Biochemist: The target is an Immunity protein 35 domain-containing protein from Hyphomicrobiales.

Target sequence: MDVHNAAEAETIFRTKFLSTLKHDFVVLETQEHDFGWVFLYTTRRYVETKDPSTLVPGSGPVVVLRNGDVVPLTTSAPPDMAIAAFEADWRKAQGR

Starting minibinder: SEVEELSEEFRELFEALFDAMKKWMTYAVKHDEEIKGMSDEELVKRLMGFPWQIFLILRKLAKNKEEKKRLRKLIWEIAMEFAKKILEKRREKQ

Structural biologist: All structures and binding outcomes here are computed, and none is measured.

Biochemist: The first step changes the binder's leucine 17 to histidine and methionine 48 to leucine. What happens?

Structural biologist: Predicted binding is reduced. Leu17, in the binder's first helix, starts against target Pro52, and Met48, in the second, against target Thr75. The mutant cannot be placed with confidence, so the cause is unclear.

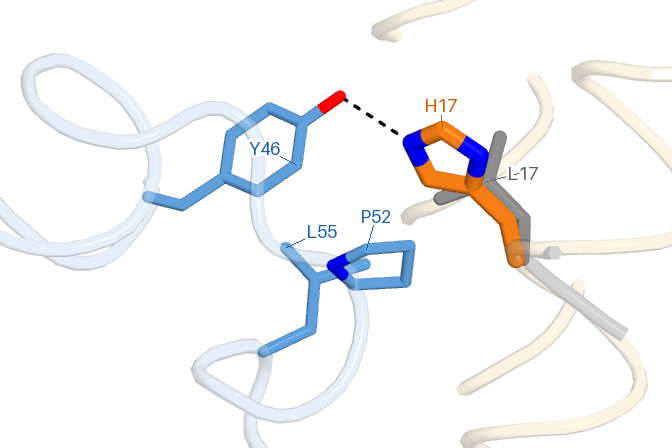
Leucine 17 to histidine near target Tyr46, Pro52 and Leu55, with the old side chain gray, the new one orange and the target's residues blue. The close-ups each come from a single predicted structure, whose polar contacts are dashed; only those that persist from model to model count as bonds in the text.

Biochemist: What about alanine 20 to phenylalanine with leucine 56 to isoleucine?

Structural biologist: That design is less likely to bind, by the model. Ala20 originally touches target Pro52, while Leu56 lies on target Leu28 and Leu40. No reliable complex emerges to show what changes.

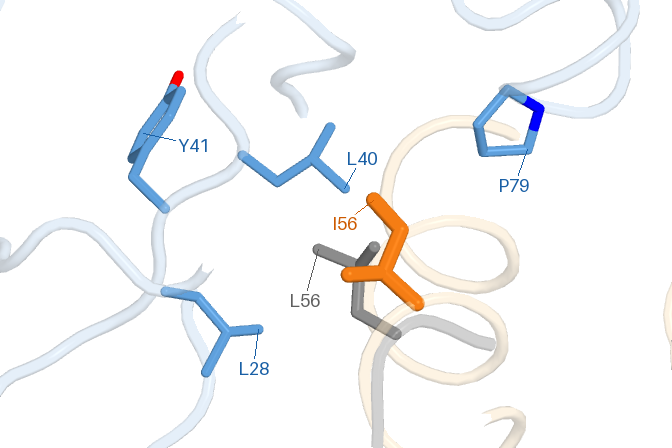
Leucine 56 to isoleucine beside target Leu28, Leu40 and Pro79.

Biochemist: Leucine 13 to alanine and arginine 59 to methionine?

Structural biologist: Predicted binding is weaker. Leu13 only grazes target Tyr46, but Arg59 forms a salt bridge with target Glu29, which neutral methionine cannot. That may matter, though the mutant's position is uncertain. The starting design remains the incumbent.

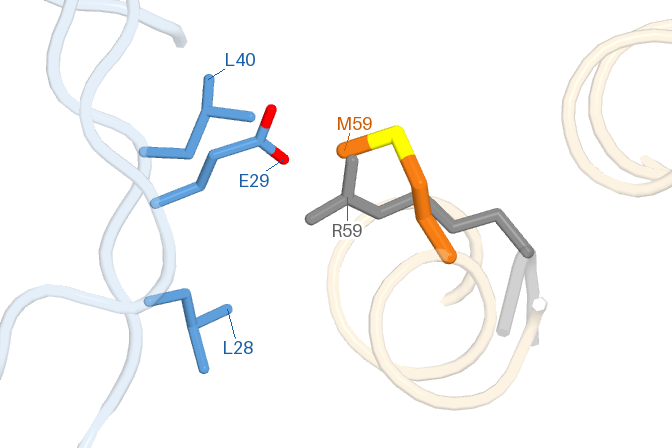
Arginine 59 to methionine near target Leu28, Glu29 and Leu40.

Biochemist: Valine 44 to isoleucine and tryptophan 52 to histidine?

Structural biologist: Predicted binding is greatly improved, making this the incumbent. Position 44 has no steady target contact either way, and His52 keeps tryptophan's contacts with target Gly60, Pro61, Thr75 and Pro79. Binder Leu56 gains target Pro79 and binder Arg72 gains target Met81, although binder Gly49 loses its backbone hydrogen bond to target Gly58. A smaller ring may seat the helix better, but the mutations' effects cannot be separated.

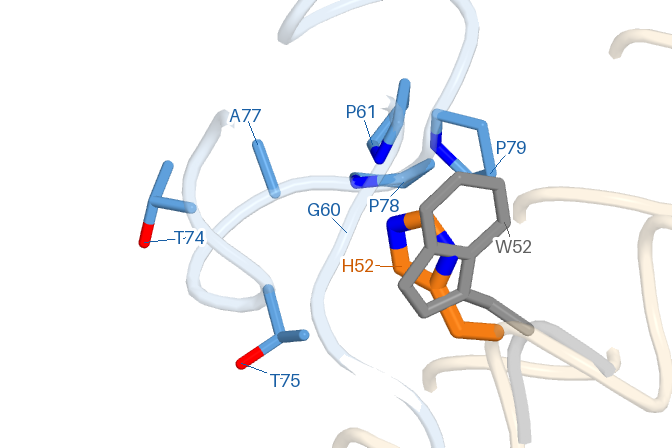
Tryptophan 52 to histidine among target Gly60, Pro61, Thr75 and Pro79.

Biochemist: Lysine 45 to arginine with leucine 56 to methionine?

Structural biologist: Predicted binding is reduced, so both are dropped. Arg45 keeps the backbone hydrogen bond to target Thr75. Met56 holds target Leu40 but loses Leu28 and Pro79, suggesting that a branched side chain covers this greasy patch better.

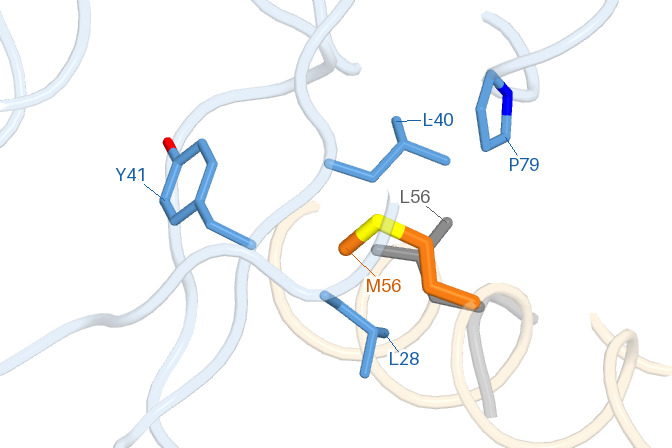
Leucine 56 to methionine beside target Leu28, Leu40 and Pro79.

Biochemist: Phenylalanine 50 to tyrosine and phenylalanine 55 to arginine?

Structural biologist: The model makes this much less likely to bind. In the incumbent, Phe50 rests on target Leu55, and Phe55 on target Pro79 and Asp80. Both mutations add polarity to nonpolar contacts, a plausible cost, but there is no trustworthy arrangement to inspect.

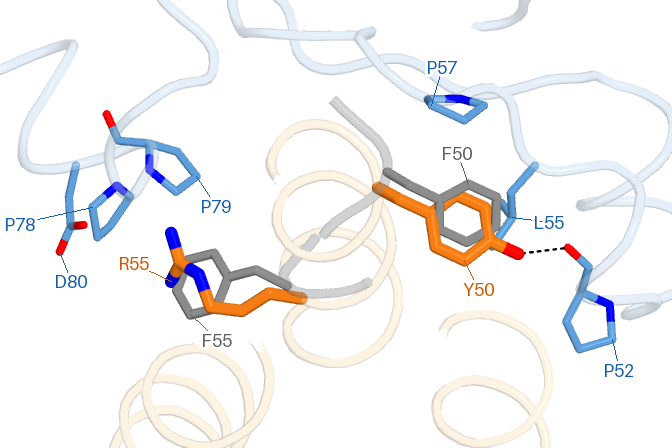
Phenylalanine 50 to tyrosine and phenylalanine 55 to arginine near target Leu55, Pro57, Pro79 and Asp80.

Biochemist: What if leucine 17 to histidine is paired with leucine 56 to isoleucine?

Structural biologist: Predicted binding is stronger, and both join the incumbent. His17 retains target Pro52 and adds packing and a hydrogen bond with target Tyr46, a bond leucine's side chain cannot make. Ile56, still branched, preserves target Leu28, Leu40 and Pro79. Each mutation appears in an earlier setback, so partners and background evidently matter.

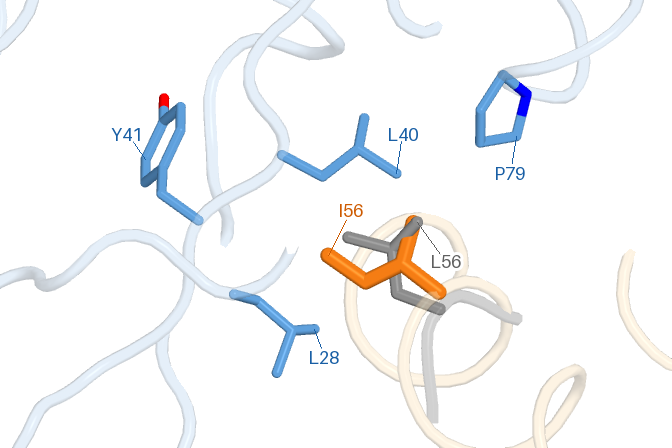
Leucine 56 to isoleucine near target Leu28, Leu40, Tyr41 and Pro79.

Biochemist: Alanine 16 to leucine and arginine 72 to glycine?

Structural biologist: Predicted binding is essentially unchanged, and the incumbent stays. Position 16 only brushes target Pro52 either way. Gly72, in the third helix, gives up the salt bridge to target Asp80 and most contact with Pro78. That bridge may be dispensable, or offset as binder Phe50 gains target Pro57 and binder Trp76 hydrogen-bonds to target Thr75's backbone.

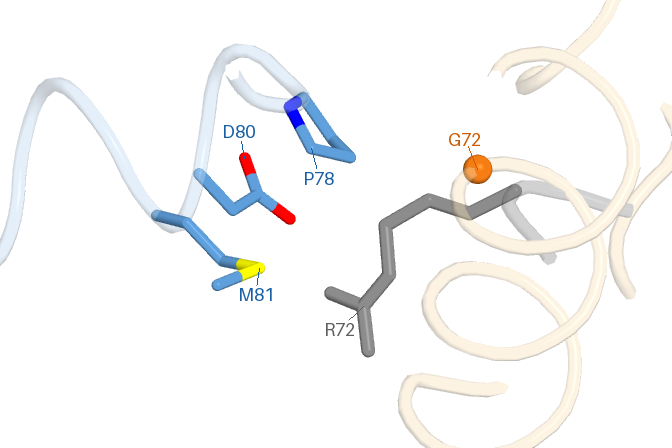
Arginine 72 to glycine near target Pro78, Asp80 and Met81.

Biochemist: Arginine 46 to tyrosine with tryptophan 76 to phenylalanine?

Structural biologist: This improves predicted binding and becomes the incumbent. Binder position 46 hardly reaches target Pro57 before or after. Phe76 keeps target Ala77, Pro78 and Pro79 and adds Ser76, which binder Met80 now touches too, while binder His52 leaves target Pro61 and Pro79. The smaller ring may lie closer along this loop, though its contribution is not isolated.

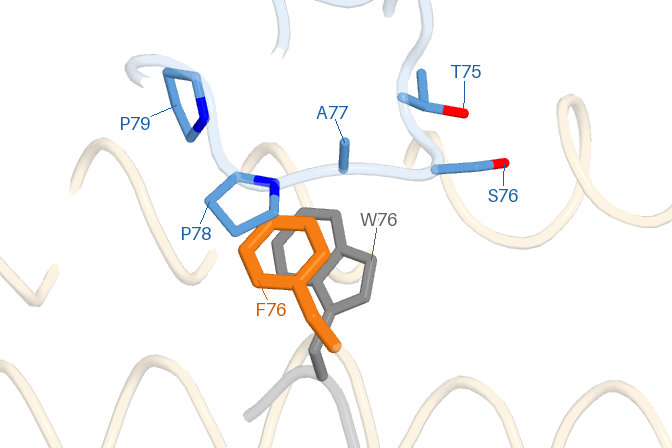
Tryptophan 76 to phenylalanine along target Ser76, Ala77, Pro78 and Pro79.

Biochemist: Alanine 20 to phenylalanine and isoleucine 57 to valine?

Structural biologist: Predicted binding stays about level, so neither is kept. Phe20 reaches target Ser53 as well as Pro52, and Val57 retains target Thr42, Tyr46 and Leu55. Both sites seem to tolerate these nonpolar size changes.

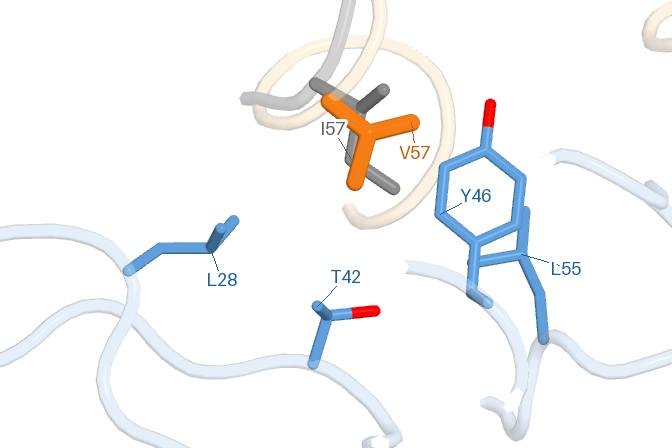
Isoleucine 57 to valine beside target Thr42, Tyr46 and Leu55.

Biochemist: And alanine 20 to phenylalanine with phenylalanine 50 to tryptophan?

Structural biologist: Predicted binding is far weaker, with no dependable placement. Since Phe20 is tolerated in the previous step, suspicion falls on Trp50. Phenylalanine there fits against target Leu55, Val56 and Pro57, perhaps too closely for a different shape.

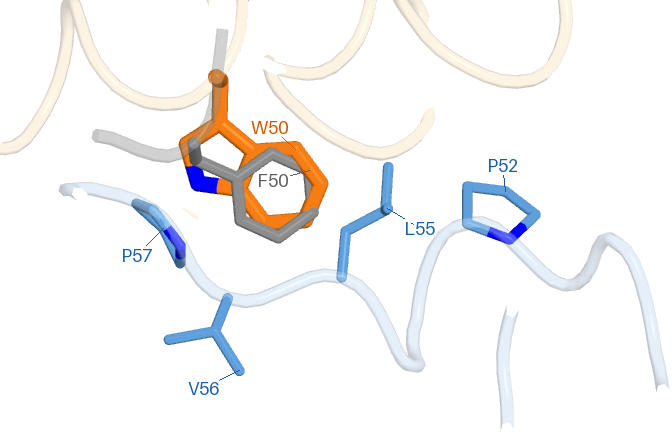
Phenylalanine 50 to tryptophan near target Leu55, Val56 and Pro57.

Biochemist: Methionine 48 to leucine and phenylalanine 55 to tyrosine?

Structural biologist: Predicted binding is sharply reduced. Tyr55 keeps target Pro79 and adds a hydrogen bond to Asp80, which also forms a salt bridge with binder Arg59. But the shorter Leu48 nearly loses target Thr75, binder Phe76 leaves target Ser76 and Ala77, and binder Met80 leaves Ser76 too. The polar gains apparently cannot repay that lost packing.

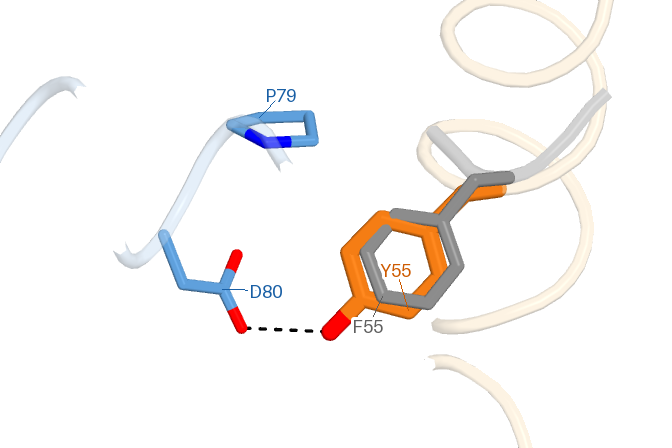
Phenylalanine 55 to tyrosine beside target Pro79 and Asp80.

Biochemist: Lysine 45 to aspartate with phenylalanine 76 to tyrosine?

Structural biologist: There is no appreciable change in predicted binding, and the incumbent stands. Asp45 keeps the backbone bond to target Thr75 and adds hydrogen bonds to Thr74 and Ser76. Tyr76 matches phenylalanine's contacts. The extra bonds may merely replace bonds to water.

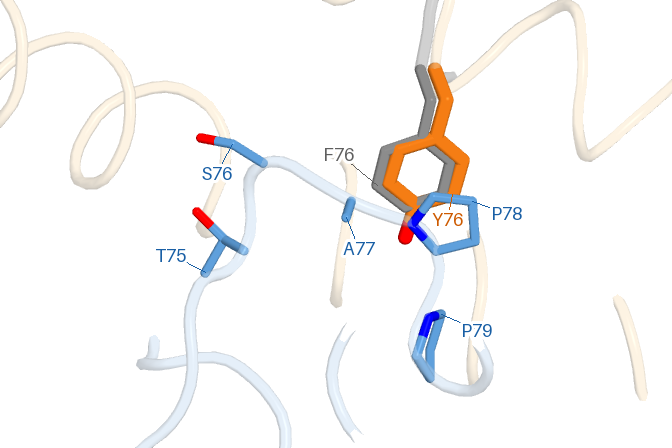
Phenylalanine 76 to tyrosine along target Ser76, Ala77, Pro78 and Pro79.

Biochemist: Methionine 48 to serine and phenylalanine 55 to tyrosine?

Structural biologist: By the model, binding is far less likely. Ser48 touches and hydrogen-bonds to target Thr75, and Tyr55 stays on target Pro79. However, binder Lys45 and Gly49 lose their backbone bonds to target Thr75 and Gly58. Both steps with Tyr55 also replace Met48, so either change could be responsible.

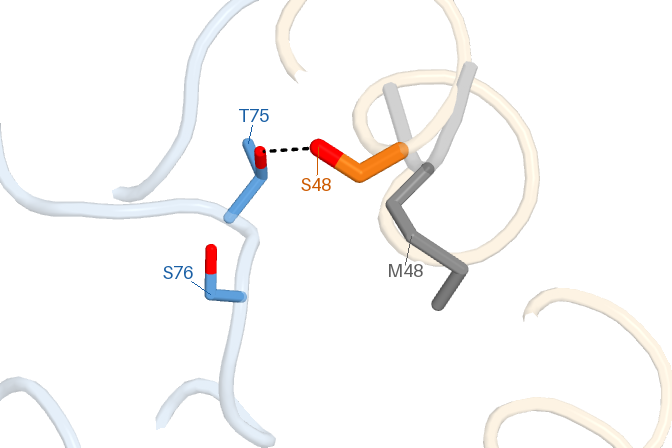
Methionine 48 to serine beside target Thr75 and Ser76.

Biochemist: Isoleucine 44 back to valine, with phenylalanine 55 to methionine?

Structural biologist: Predicted binding is weaker. Position 44 skims target Ser76 either way, and Met55 still meets target Pro79. Binder His52 gains contacts, but binder Ile56 and Lys60 both lose target Leu28. A flat ring on the proline may position this helix better.

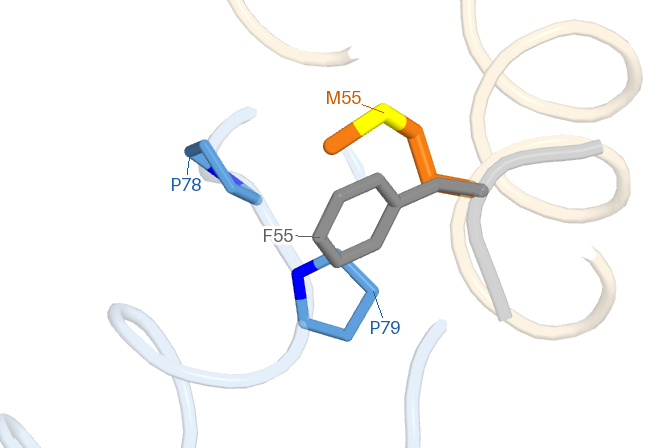
Phenylalanine 55 to methionine near target Pro78 and Pro79.

Biochemist: Histidine 52 to tyrosine and phenylalanine 76 to tyrosine?

Structural biologist: The pair reduces predicted binding. Tyr52 adds target Pro61 and Pro79 to histidine's Gly60 and Thr75, yet Tyr76 loses target Ser76 and Pro79, and the backbone bond from binder Gly49 to target Gly58 disappears. Tyr76 is tolerated earlier, so the larger ring at 52 is the likelier cause.

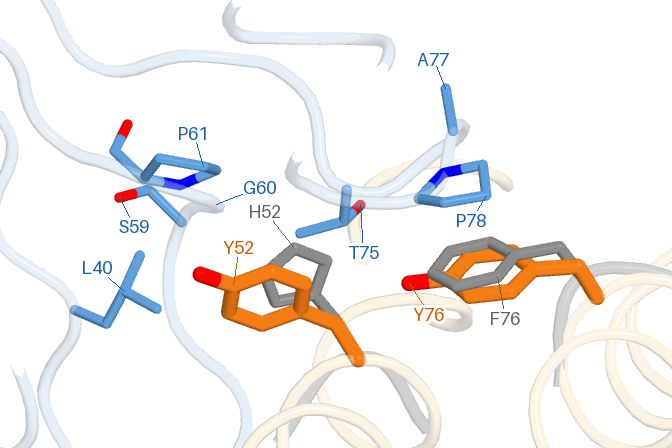
Histidine 52 to tyrosine and phenylalanine 76 to tyrosine near target Gly60, Pro61, Thr75, Ala77 and Pro78.

Biochemist: Phenylalanine 55 to methionine with phenylalanine 76 to valine?

Structural biologist: This is less likely to bind, by the model. Met55 touches target Pro78 as well as Pro79, but Val76 keeps only Pro78, probably being too small to span the loop. As with the earlier Met55, binder Ile56 and Lys60 come off target Leu28.

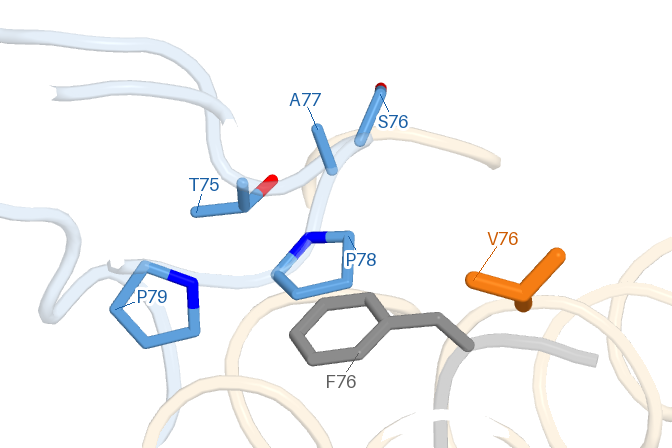
Phenylalanine 76 to valine near target Ser76, Ala77, Pro78 and Pro79.

Biochemist: Lysine 45 to tyrosine and phenylalanine 50 to leucine?

Structural biologist: Predicted binding is much weaker. Tyr45 adds packing on target Ser59, Thr74 and Thr75 and a hydrogen bond to Leu73's backbone. Leu50 keeps target Leu55 and Val56 but loses Pro57, while binder Gly49 and Gln53 lose their bonds to the backbone of target Gly58 and Tyr41. Losing phenylalanine's shape may unsettle this region, though Tyr45 could contribute.

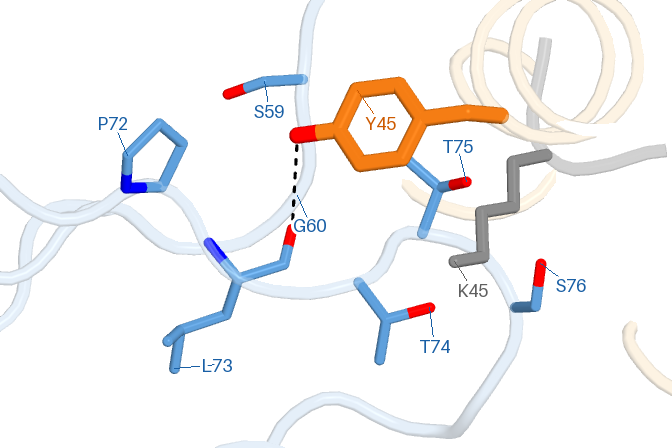
Lysine 45 to tyrosine near target Ser59, Leu73, Thr74 and Thr75.

Biochemist: Which design is best overall?

Structural biologist: The incumbent, carrying His17, Ile44, Tyr46, His52, Ile56 and Phe76. Its modelled interface is confident, and its predicted binding is far stronger than the starting design's.

Final sequence: SEVEELSEEFRELFEAHFDAMKKWMTYAVKHDEEIKGMSDEELIKYLMGFPHQIFIILRKLAKNKEEKKRLRKLIFEIAMEFAKKILEKRREKQ

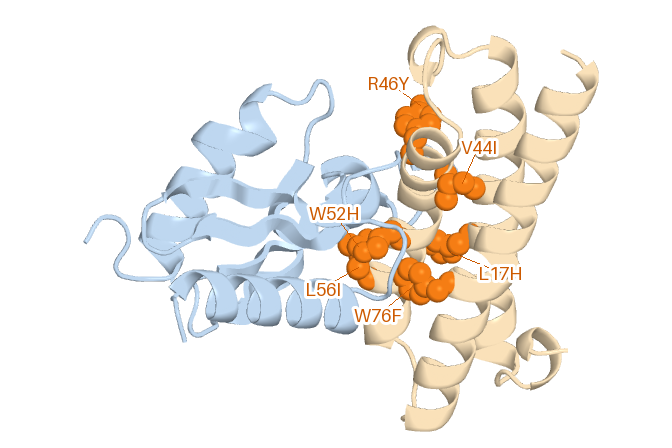
The final complex, with the target pale blue, the binder pale orange and side chains that differ from the start as orange spheres.

Biochemist: So what does this target want from a binder?

Structural biologist: The predictions favor closely fitted packing, mostly from the binder's second helix: Phe50 on target Leu55 through Pro57, Met48 on target Thr75, Phe55 on target Pro79, and a compact ring, His52, on target Gly60 and Thr75. They favor branched nonpolar side chains at binder 56, over target Leu28 and Leu40, and at 57, against target Tyr46 and Leu55. From the flanking helices, His17 offers target Tyr46 a hydrogen-bonding ring, and Phe76 covers target Ser76 through Pro79.

Around that packing, the best design keeps backbone bonds from binder Lys45 and Gly49, hydrogen bonds from binder Gln53 to target Tyr41 and Thr42, and salt bridges from binder Arg59 and Lys60 to target Glu29.

Mutations always come in pairs, so individual blame is tentative. Still, the predictions argue against replacing binder Met48, Phe50 or Phe55, enlarging His52, shrinking Phe76 to valine, or trading well-fitted packing for extra hydrogen bonds.